The binder covered a surface of loops and strands on a family I36 peptidase inhibitor from Nocardiopsis. This surface offered exposed backbone for hydrogen bonding, several nonpolar side chains and a tryptophan at the end of the chain. All structures and changes in binding described here were computed, not measured.

Target sequence: MTVLKKGLISATTAGAMLFTGTAVAAPAQAATGWDRCPHGYACLFSQPDGQGTIGIFKYGSPDLRQQGLDDNVRSVWNRAGATLALFSGYNHIGLTTTFPAYDHPSNSTDTEAGSAKVAW

Starting binder: MTLEEAKAIFDRVVADAAADFAKPNLDKDQLLAILRKHNGRLASFYKENKKRVDDDPALKKLLDEANDRVFAAWDEARDESRAREAAERRRGQ

Co-folded model of the target and the binder:
Amino acid sequence: MTVLKKGLISATTAGAMLFTGTAVAAPAQAATGWDRCPHGYACLFSQPDGQGTIGIFKYGSPDLRQQGLDDNVRSVWNRAGATLALFSGYNHIGLTTTFPAYDHPSNSTDTEAGSAKVAW
Amino acid sequence: MTLEEAKAIFDRVVADAAADFAKPNLDKDQLLAILRKHNGRLASFYKENKKRVDDDPALKKLLDEANDRVFAAWDEARDESRAREAAERRRGQ
């Protein structure tokens, strides 16, 4: 009887930007911080000051676990042309916080956030 | 609680939201407050019944549909508010 031993190697590239060019990164290719948030999108970050895992949304997410941001939003930049709403529950139930259209970047308290919606 | 009883609760939330959104001359802050109130009632139901909602797809569907109806009423009221403001600007030139 042969027992097969499985080795698992997991490579995660989500949210990472690979830069292979020369010395100075263009602002659109910034590897850190707020500049990873494109104009016209709402962005949620897992660390203060636009650091950590980024979620980039045109319309929102029904379940922030899909982006690794469930109960872990520490900073926000709503660059979208509509209000960004955060909800403590999934499927946009439990509205807690809103950020106006074309807002400035800001750090947030440890807000329970399970879903997000860009709501015009 | 039966699915019929849960649906009655959700239908009441939706009806109350629709009545609030039908009030005249609502501004953006008032519309948001109404949305927060009734979306919050659905959130409270979920918190109080979390295991049952998580384990019963029919109950979850009713809750999600009620939430969609609240947002549909919000959308309509917001569009009416924007249209009224635009018309008032044209008349008040």

From the binder's second helix, N39 hydrogen-bonded to the backbone of target H92, G94 and L95, while L35 and R36 lay against target L95. From the third helix, N67 bonded to the backbone of target N91 and H92, F71 rested on target F87 and K117, and W74 and R82 met target W120. Each design was made from the best binder so far, called the template, and compared with it.

## Design 1: D75P

When D75P was applied, contact with the target was predicted to weaken. Binder D75 had no steady partner on the target, yet the proline variant could not be placed reliably. Proline lacks a backbone amide hydrogen and may have distorted the third helix beside binder W74.

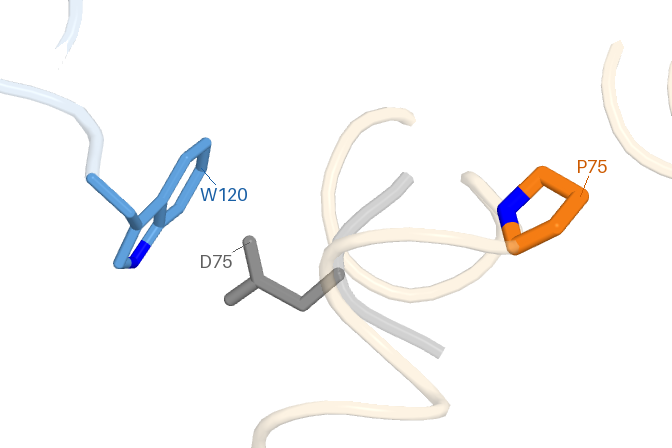
D75P, laid onto the template's pose near target W120, with the old side chain gray, the new one orange and the target blue. Only one of the repeated predictions is pictured each time, with dashes for its possible hydrogen bonds; the discussion ignores those that don't recur across predictions.

## Design 2: F71V

F71V brought a large loss of predicted affinity. The phenylalanine ring had lain against target F87 and K117, and with valine no dependable complex emerged. This template seemed to rely on packing that a short, branched side chain could not supply.

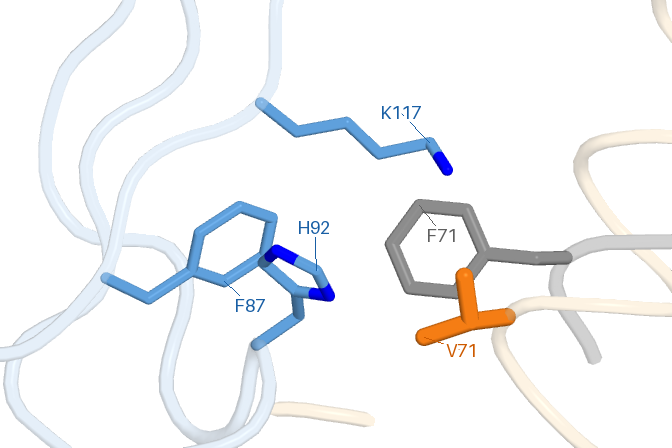
F71V beside target F87, H92 and K117.

## Design 3: H38Y

With H38Y, the binder was expected to bind about as tightly. Neither ring held a steady contact with the target. Binder F71 gained a contact with target H92, to no evident benefit, and the edit was not kept.

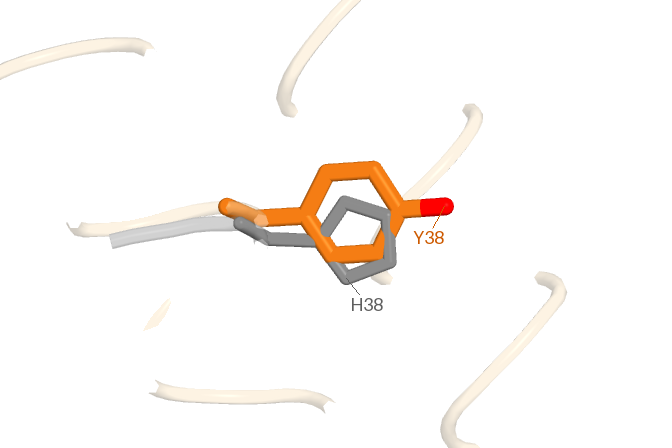
H38Y, with no target residue near enough to draw.

## Design 4: L42W

Carrying L42W, the design was probably a far weaker binder than the template. The leucine had only grazed target I93, and the variant had no convincing placement. There may have been too little room for an indole ring.

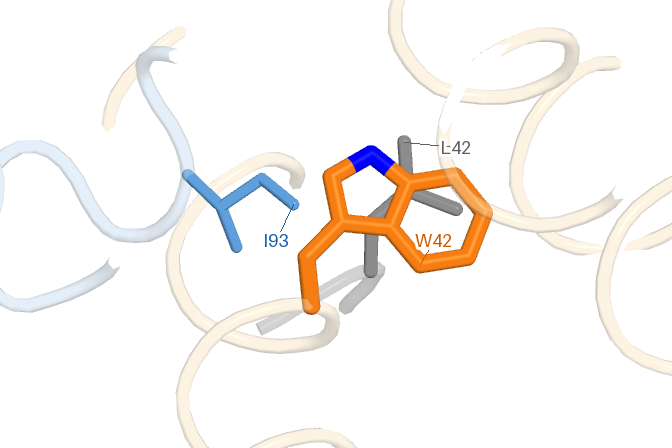
L42W beside target I93.

## Design 5: R36W and F71V

Against the target, the variant with R36W and F71V performed far worse than the template in the predictions. Binder R36 had leaned on target L95 and bonded to the backbone of target T96, while F71 had covered target F87 and K117. No reliable complex remained. Since F71V alone had been very costly, the effect of R36W could not be read.

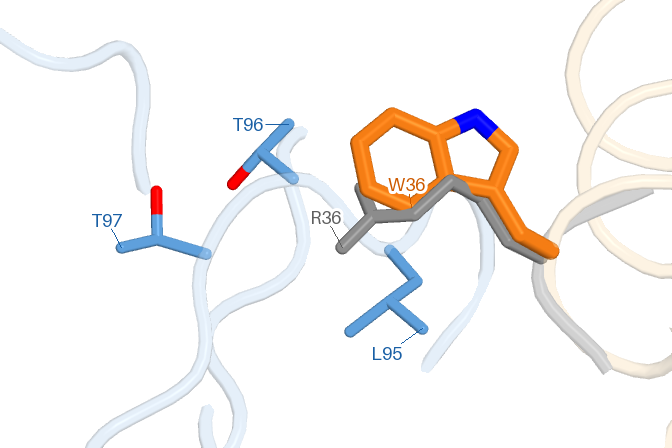
R36W, laid onto the template's pose beside target L95, T96 and T97.

## Design 6: N39H

The N39H variant probably bound the target far worse. The asparagine had bonded to the backbone of target H92, G94 and L95, and with histidine the binding mode became uncertain. A compact amide can donate and accept hydrogen bonds at once, in a geometry that the bulkier ring presumably could not match.

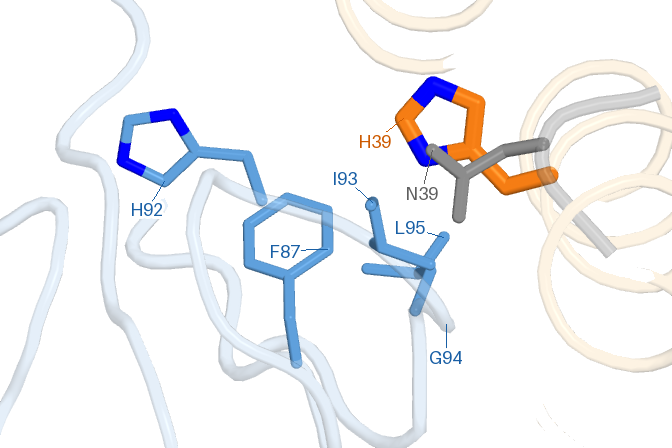
N39H among target F87 and H92 to L95.

## Design 7: L31G and R82W

When L31G and R82W were applied, contact with the target was predicted to strengthen. Binder position 31 had no steady contact before or after. Binder R82 had bonded to the backbone of target W120, whereas the new tryptophan only brushed that residue. Elsewhere, binder K28 gained a hydrogen bond to target T83, and binder F71 reached target H92. A small resettling of the helices might explain the gain, but neither edit could be credited alone. Both entered the template.

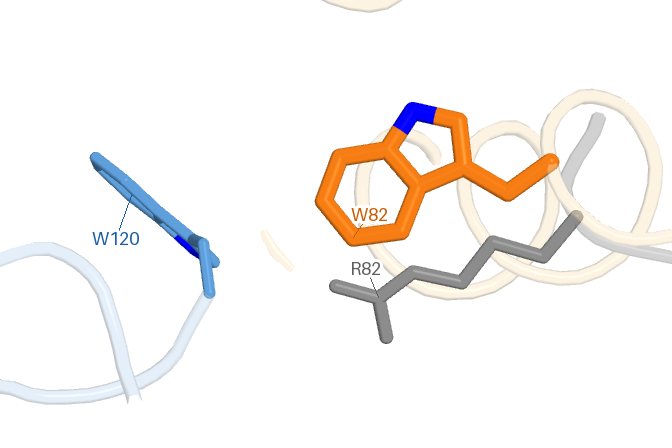
R82W beside target W120.

## Design 8: N39Y

N39Y led to a steep fall in predicted affinity. Where asparagine had gripped the backbone of target H92, G94 and L95, tyrosine left no trustworthy arrangement. As with histidine, a ring appeared too large for this close approach to the loop.

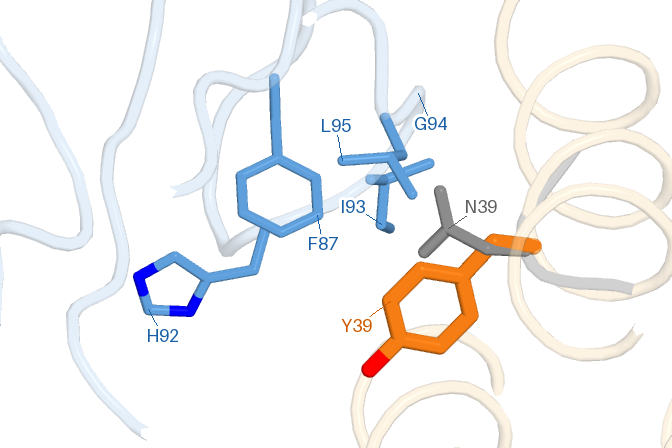
N39Y, laid onto the template's pose among target F87 and H92 to L95.

## Design 9: W74M

With W74M, the binder was expected to bind far more tightly. Both side chains lay against target W120, but the slimmer, flexible methionine may have let the surfaces fit more closely. Binder N39 gained packing against target F87, although binder R36 lost a hydrogen bond to the backbone of target L95. This design became the template.

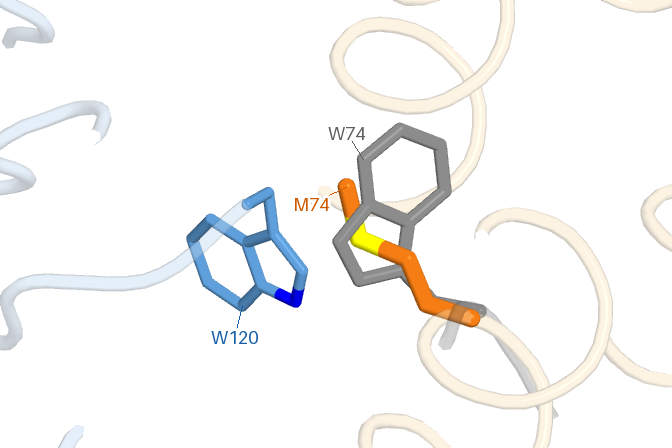
W74M beside target W120.

## Design 10: Y46L

Carrying Y46L, the binder was probably no different in strength from the template. Leucine reached target I93, where tyrosine had made no steady contact, but binder A43 lost its hold on the same residue. One nonpolar contact apparently replaced another, and Y46 stayed.

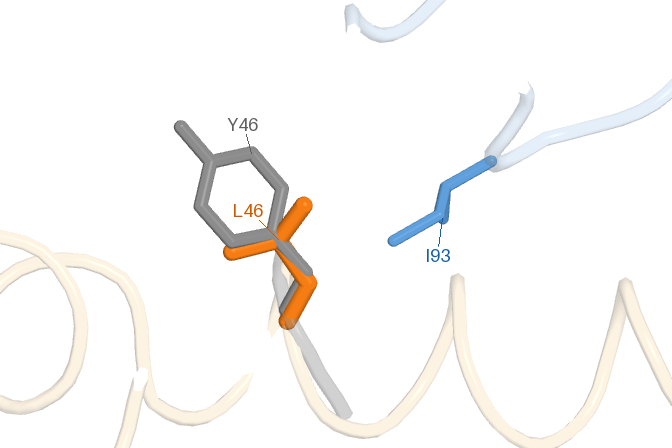
Y46L beside target I93.

## Design 11: E80R

Against the target, the E80R variant was predicted to outperform the template. Neither side chain steadily touched the target, so the reversal of charge presumably acted indirectly. Binder M74 gained packing with target A119, binder R78 bonded to that residue's backbone, and binder A77 met target W120. In exchange, binder L35 and F71 left target W120, and binder A43 left target I93. The edit was carried forward.

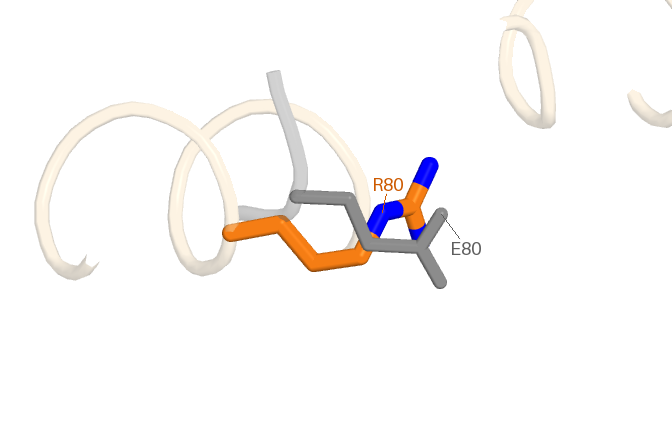
E80R, with no target residue near enough to draw.

## Design 12: N39D and F71V

The variant with N39D and F71V probably bound about as well as the template. Aspartate, similar in shape to asparagine, kept the backbone bonds to target G94 and L95 but lost that to target H92, consistent with its lack of a donor. Valine retained only target K117. Meanwhile, binder D64 and D68 formed hydrogen bonds to target N91, and binder M74 reached target K117. The earlier cost of F71V thus seemed to depend on context, though whether N39D or the altered template offset it was unresolved. Neither edit was kept.

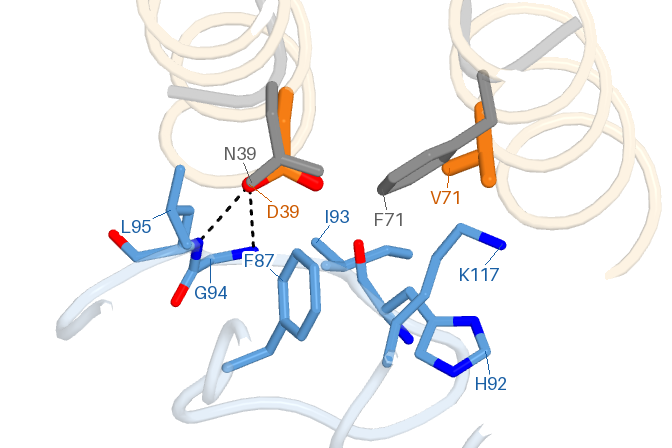
N39D and F71V with target F87, H92 to L95 and K117.

## Design 13: L62I and M74F

When L62I and M74F were applied, predicted binding persisted essentially unchanged. Binder position 62 stayed out of steady contact, and phenylalanine covered target A119 and W120 as methionine had. This suggested that tryptophan's drawback at binder position 74 had been its size more than its aromatic character. The template stood.

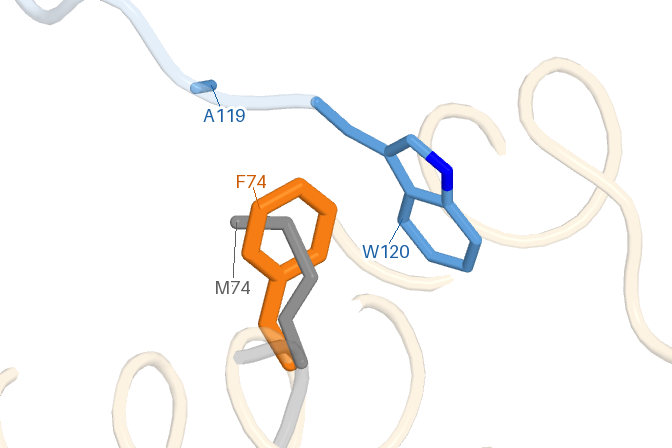
M74F beside target A119 and W120.

## Design 14: A43H and A77F

A43H with A77F gave a loss of predicted affinity. Histidine pressed against target I93 and G94, which alanine had only skimmed, while phenylalanine gave up alanine's contact with target W120. Binder M74 and R78 lost target A119, and binder S81 lost target W120. New contacts from binder K28 and L35 apparently did not compensate. Crowding near the target's terminus was a plausible cause, but the edits were not tested separately.

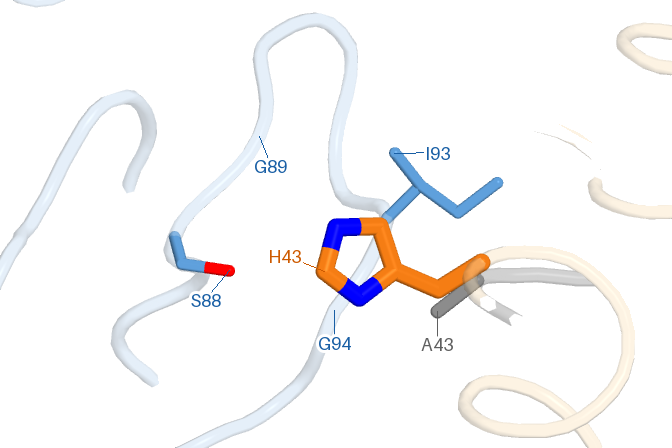
A43H beside target S88, G89, I93 and G94.

## Design 15: R36E and N67E

With R36E and N67E, the binder was expected to bind far less tightly. Binder R36 had bonded to the backbone of target T96, and binder N67 to that of target N91 and H92. The variant found no reliable position. Glutamate's charged side chain cannot donate hydrogen bonds to backbone carbonyls, so either edit or both could have been responsible.

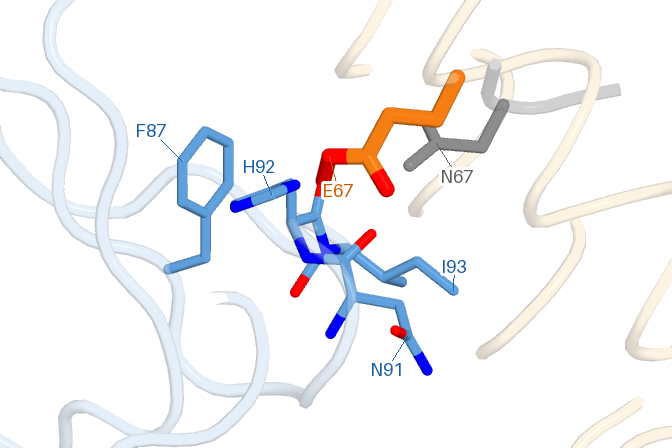
N67E beside target F87, N91, H92 and I93.

## Design 16: D64L

Carrying D64L, the design was probably about as strong a binder as the template. Aspartate and leucine both rested against target N91, suggesting that this contact did not depend on charge. D64 was retained.

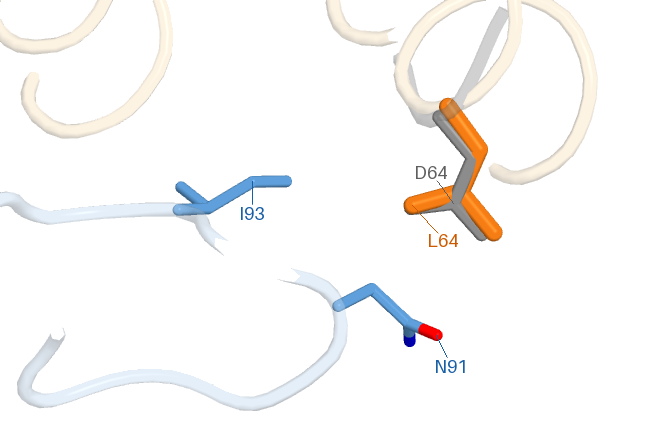
D64L beside target N91 and I93.

## The resulting binder

The best overall was design 11, which carried L31G, W74M, E80R and R82W. It was predicted to bind far better than the start, with a confidently modelled interface.

Final binder: MTLEEAKAIFDRVVADAAADFAKPNLDKDQGLAILRKHNGRLASFYKENKKRVDDDPALKKLLDEANDRVFAAMDEARDRSWAREAAERRRGQ

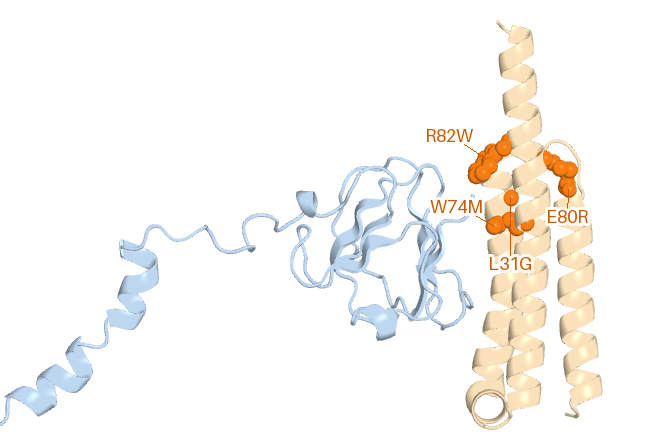
The final complex, with the target pale blue, the binder pale orange and side chains that differ from the start as orange spheres.

The predictions favored a binder that met the backbone of the target's N91 to L95 loop with compact polar side chains, here N39 and N67. Around them, binder L35 and R36 covered target L95, binder L63 covered target I93, and binder F71 spanned target F87, H92 and K117. Aspartate at 39 and valine at 71 were tolerated as a pair in a later template. Facing target A119 and W120, the favored binder had a nonpolar residue smaller than tryptophan at 74, supported by A77, R78, S81 and W82, with arginine preferred to glutamate at 80.

The predictions argued against rings at binder position 39, tryptophan at 42, proline at 75 and, in the starting context, valine at 71. They also disfavored glutamates at both 36 and 67, and enlarging the alanines at 43 and 77 together.